# Shaping an antibody interface against Gar1

The target, H/ACA RNA-protein complex protein Gar1 from a Candidatus Methanomethylophilaceae archaeon: MDYLGEVETITHDGKIIVRAVTTPDVNNTVFDSLEHKIGTVKRVFGPVDSPYVTVLPTTKADLNGYLNKKTYFKGENRNGKDKGRRGRN

The starting antibody Fv: VH: QVQLRESGPGLVKPSQTLSLTCTVSGDSVNNEDYGWNWIRQRPGRGLEWIGYIFEEGIIRYNPSLRSRIAISLETAKNQLSLRLSSVSAADTAIYYCARINYDYFDDYFFQLFDFWGQGTLVTVSS VL: DIQMTQSPSSLSASVGDRVTITCRASHNINNYLNWYQQKPGKAPKLLIYAASKLHSGVPSRFSGSGSRTDFTLTISSLQPEDFAAYYCQQGKSVPFTFGQGTRLEIK

The site spans Gar1 strands bearing I17, F45 and Y52, the neighbouring G46 to D49 loop, and charged residues including K15, R19 and R43. Binder residues are marked VH or VL and numbered sequentially along each chain. All structures and binding effects here are predictions, not measurements.

## Trial 1

Q: What follows from VH D to Y at position 33, VH R to E at 99 and VL S to R at 93?

A: Predicted binding stays about level. In a shifted pose, VH Y33 in CDR-H1 hydrogen-bonds to target R85, and VL R93 in CDR-L3 forms a salt bridge with target D49. VH 99 makes no lasting contact either way. The added contacts bring no net gain, so the start remains the current lead.

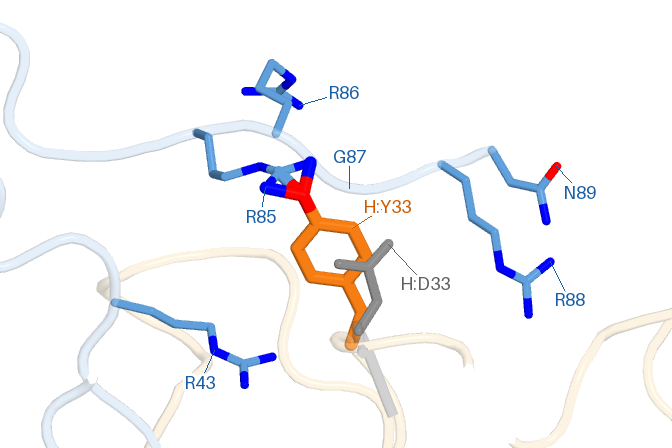
VH D to Y at 33 near target R43, R85 and R88, with the old side chain gray, the new orange and the target blue. In every panel, a dashed line is a polar contact in that particular model; only those that persist from model to model count as bonds in the text.

## Trial 2

Q: What about VH Y to N at position 52 and R to L at 99?

A: The pair is predicted to bind far worse and is dropped. VH Y52 in CDR-H2 only grazed target G46, P47 and Y52, and VH R99 had no steady contact. The variant cannot be placed reliably, and those sparse contacts do not explain why.

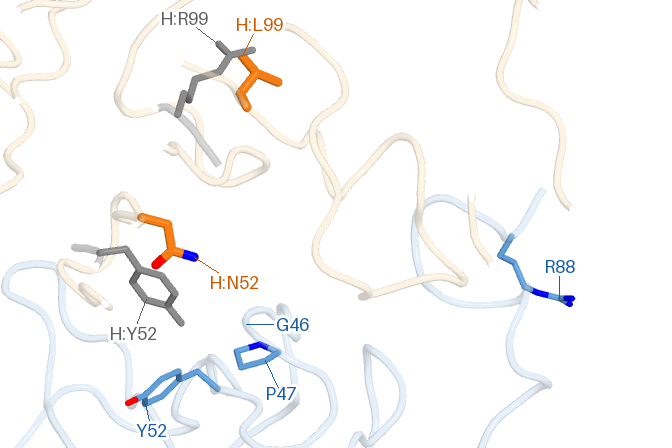
VH Y to N at 52 and R to L at 99, with target G46, P47 and Y52.

## Trial 3

Q: How do VH G to R at position 35, F to Y at 54 and I to M at 58 fare?

A: Binding is far less likely, by the model, and the set is discarded. In CDR-H2, VH F54 lay against target R43 and F45, and VH I58 against I17, F45 and Y52. No dependable pose emerges. Disturbed packing or a bulky arginine replacing glycine could be responsible.

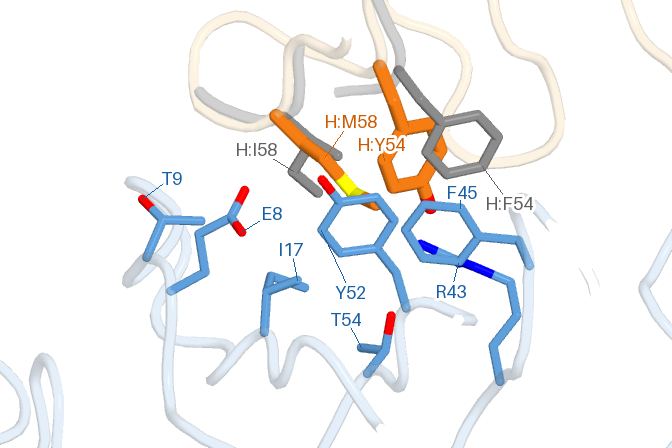
VH I to M at 58 and F to Y at 54, laid onto the earlier pose by target I17, R43, F45 and Y52.

## Trial 4

Q: And VH E to S at position 32, R to K at 60 and Q to F at 111?

A: These are expected to hurt and are not kept. VH E32 in CDR-H1 formed salt bridges with target K15 and R43, while VH R60 touched Y52 and VH Q111 touched G46. The new pose is uncertain. Losing the acid may matter, but no mutation is isolated.

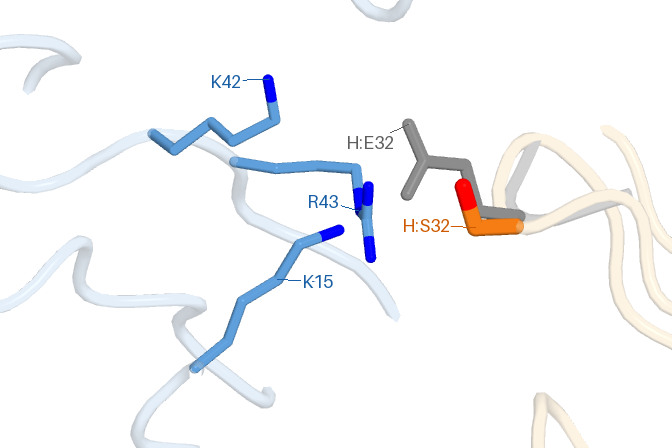
VH E to S at 32, laid onto the earlier pose near target K15, K42 and R43.

## Trial 5

Q: What does VL V to I at position 94 do?

A: It makes little predicted difference, so valine stays. Either side chain rests on target P47 from CDR-L3, though VL F96 loses its contact there. The extra carbon seems to add nothing overall.

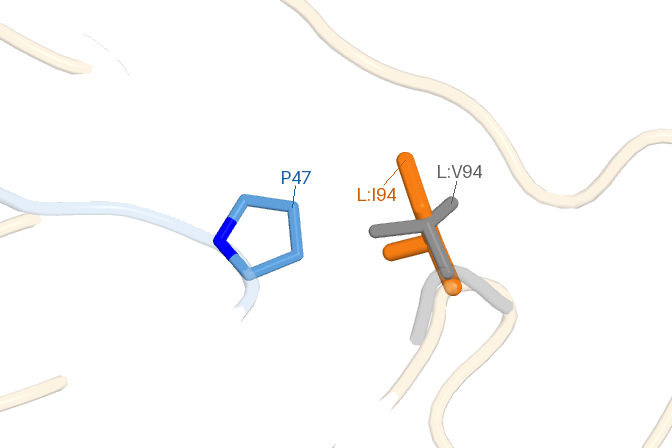
VL V to I at 94 beside target P47.

## Trial 6

Q: What comes of VH D to R at position 33, Y to L at 104 and D to P at 114?

A: Expected binding is roughly unchanged, and the current lead stands. VH Y104 in CDR-H3 hydrogen-bonded to the target V44 backbone and touched G84 and R86; leucine holds none of this. VH R33 only skims the target and P114 stays clear. The pose shifts, and new salt bridges from VH E32 to target K42 and VH E55 to K15 may compensate.

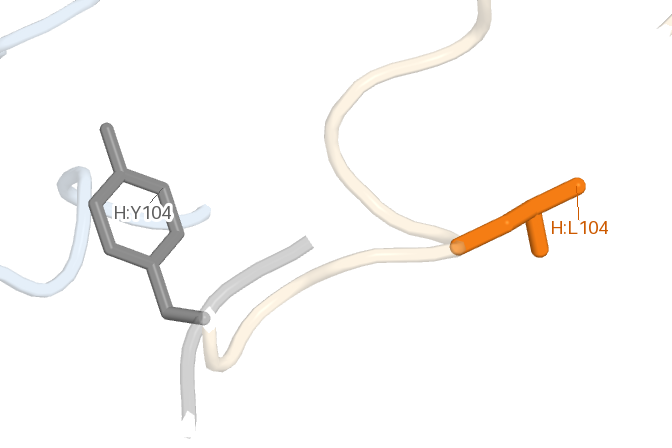
VH Y to L at 104, with the old binder laid onto the new pose and no target residue near enough to draw.

## Trial 7

Q: How about VH I to Y at position 100, Y to L at 102 and D to W at 107?

A: This CDR-H3 set is predicted to be neutral and is left behind. VH L102 covers target F45 as tyrosine did, suggesting that a ring is not essential there. VH Y100 brushes target G46, and VH W107 lacks the aspartate's contact with K81.

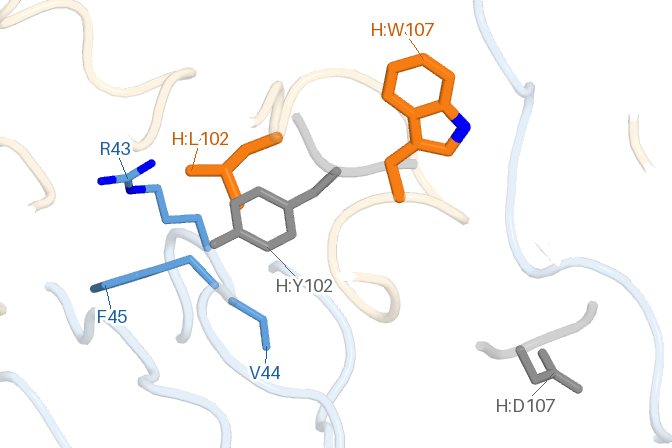
VH D to W at 107 and Y to L at 102, with the old binder laid onto the new pose near target R43, V44 and F45.

## Trial 8

Q: What happens with VH Y to M at position 52, F to D at 54 and G to T at 57?

A: The model finds binding about as likely, and the set is not adopted. VH D54 trades packing on target R43 and F45 for a salt bridge with R43, while VH M52 and T57 make no steady contact. The pose is different, so this says little about the original arrangement.

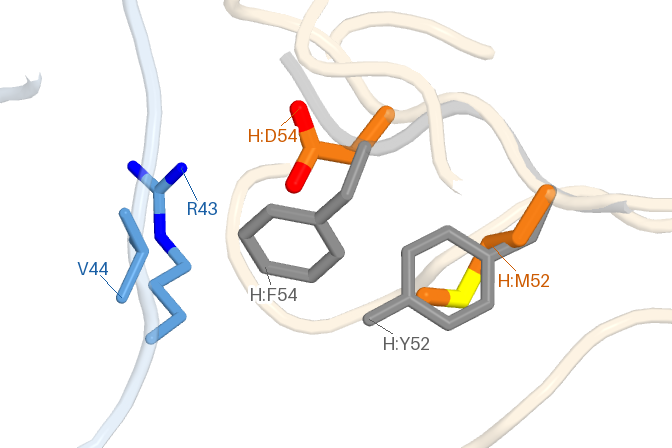
VH F to D at 54 and Y to M at 52, with the old binder laid onto the new pose near target R43 and V44.

## Trial 9

Q: What of VH Y to F at position 104, VH F to L at 109 and VL V to L at 94?

A: Predicted binding hardly moves, and the current lead stays. Without the hydroxyl, VH F104 loses the hydrogen bond to target V44. VH F109 spread across target T23, V44 to G46, V48 and P51, whereas leucine reaches only V44. VL L94 still meets P47. New polar contacts in the shifted pose may offset the losses.

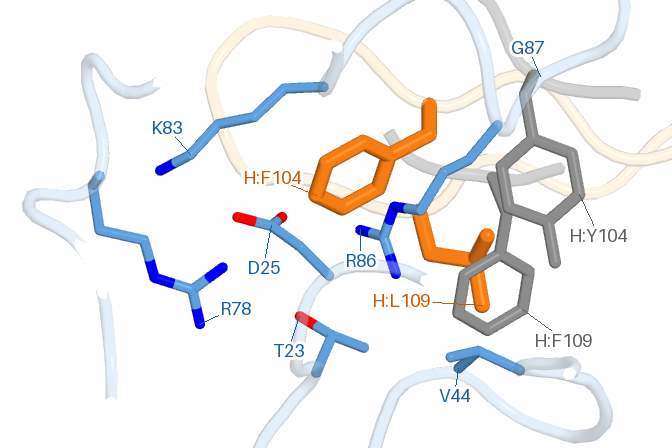
VH Y to F at 104 and F to L at 109 near target T23, V44 and R86.

## Trial 10

Q: What does VH I to L at position 58 do?

A: It is predicted to bind far better and becomes the current lead. Leucine keeps the packing on target I17, F45 and Y52 and also reaches E8. As the pose shifts, VH D33 pairs with target R43 and VH Y52 hydrogen-bonds to target Y52. Moving the branch one carbon outward probably lets CDR-H2 sit better on this largely hydrophobic patch.

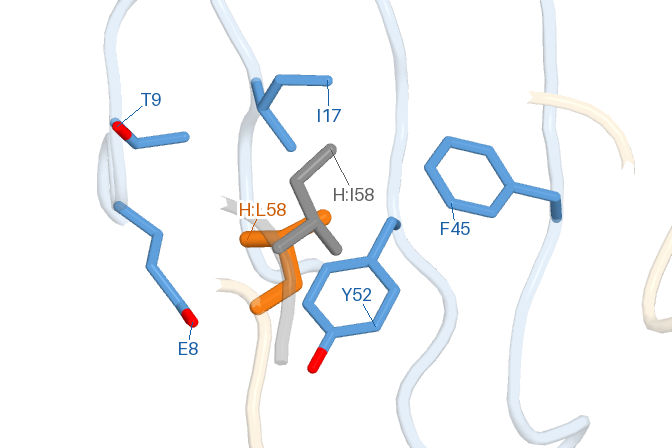
VH I to L at 58 among target E8, I17, F45 and Y52.

## Trial 11

Q: How do VH Y to F at position 108, VH F to Y at 109 and VL G to S at 91 fare?

A: Together they are expected to help, and all are carried forward. VH F108 meets target T23 and V48, where tyrosine had no steady contact. VH Y109 still lies against V44 and V48 and adds hydrogen bonds to the G46 and P47 backbone. VL S91 only grazes that loop. A ring bearing a hydroxyl plausibly suits a nonpolar surface with exposed backbone, though the credit cannot be divided.

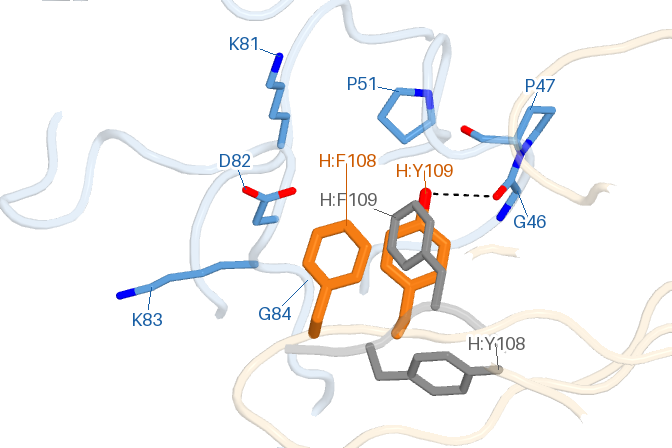
VH F to Y at 109 and Y to F at 108 near target G46, P47 and P51.

## Trial 12

Q: And VL S to P at position 91 with S to K at 93?

A: No real change is predicted, so both serines stay. VL P91 skims target P47 and V48 as serine did. VL K93 replaces a hydrogen bond to target D49 with simple packing. As in trial 1, a positive charge here brings no evident advantage.

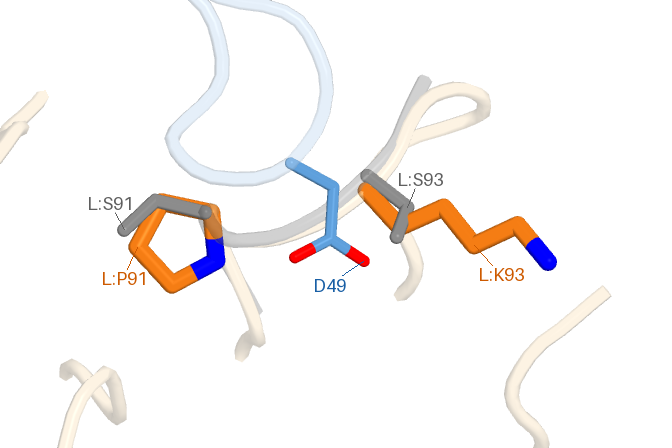
VL S to K at 93 and S to P at 91, with target D49.

## Trial 13

Q: What does VH L to F at position 58 do?

A: It is predicted to bind far worse, so leucine stays. The ring still touches target I17, F45 and Y52 but loses E8 and T9, and VH Y52 lets go of target P47 and Y52. The larger, rigid side chain probably unsettles its neighbour's packing.

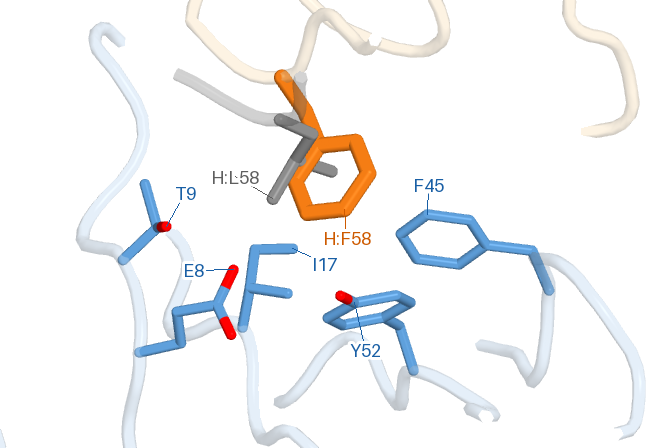
VH L to F at 58 among target E8, T9, I17, F45 and Y52.

## Trial 14

Q: What follows from VH E to Y at position 55 and R to D at 60?

A: The pair is more likely to bind, by the model, and becomes the current lead. VH R60 sat against the like-charged target R19; aspartate forms a salt bridge with it. VH Y55 rests on target T11, which glutamate only brushed, and VH E56 regains hydrogen bonds to H12. Turning repulsion into attraction is a plausible cause, but neither mutation is tested alone.

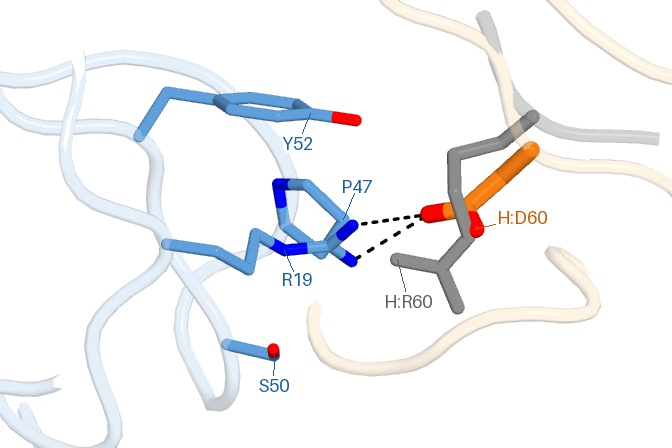
VH R to D at 60 near target R19 and Y52.

## Trial 15

Q: What does VH L to D at position 58 do?

A: It is expected to hurt greatly and is not kept. Leucine lay against target E8, I17, F45 and Y52, and no reliable pose is found without it. Aspartate would likely bury a charge on a hydrophobic patch, close to the acidic E8.

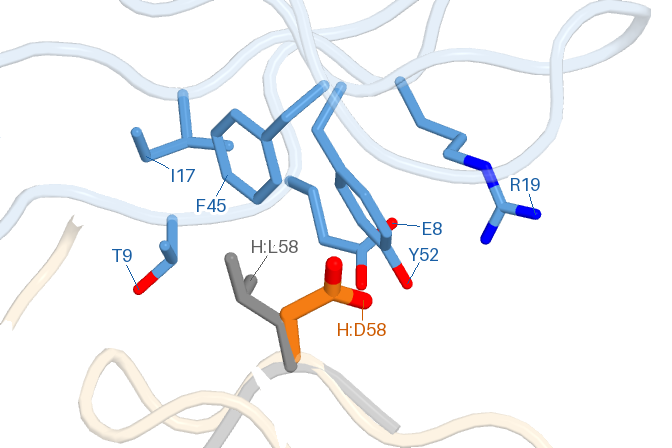
VH L to D at 58, laid onto the earlier pose near target E8, I17, F45 and Y52.

## What Gar1 wants from a binder

The best design overall, from trial 14: VH: QVQLRESGPGLVKPSQTLSLTCTVSGDSVNNEDYGWNWIRQRPGRGLEWIGYIFYEGLIDYNPSLRSRIAISLETAKNQLSLRLSSVSAADTAIYYCARINYDYFDDFYFQLFDFWGQGTLVTVSS VL: DIQMTQSPSSLSASVGDRVTITCRASHNINNYLNWYQQKPGKAPKLLIYAASKLHSGVPSRFSGSGSRTDFTLTISSLQPEDFAAYYCQQSKSVPFTFGQGTRLEIK

It carries VH Y55, L58, D60, F108 and Y109 and VL S91, and is predicted to bind far better than the start, with a confidently modelled interface.

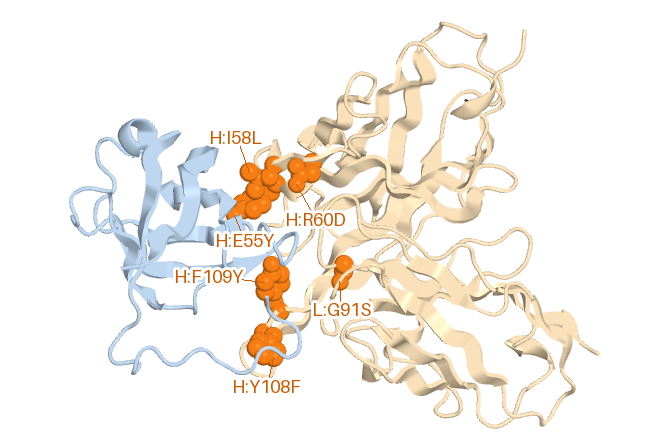
The final complex, target pale blue and binder pale orange, with side chains changed from the start as orange spheres.

Above all, the predictions favor leucine at VH 58, against target I17, F45 and Y52. They also favor aromatic residues around target F45 and its loop: VH Y52 and F54 pack there, while VH Y102, Y104 and Y109 hydrogen-bond to the backbone. VL V94 and F96 cover target P47, and VL K92 and S93 hold D49.

At the edges, the favored design sets acids against basic residues, VH E32 with target K15 and VH D60 with R19, while VH Y55 and E56 engage T11 and H12. Support for VH 55, 60, 108 and 109 comes only from combined mutations.

The predictions argue against an aromatic ring or an acid at VH 58, and against assuming that an extra salt bridge will improve binding by itself.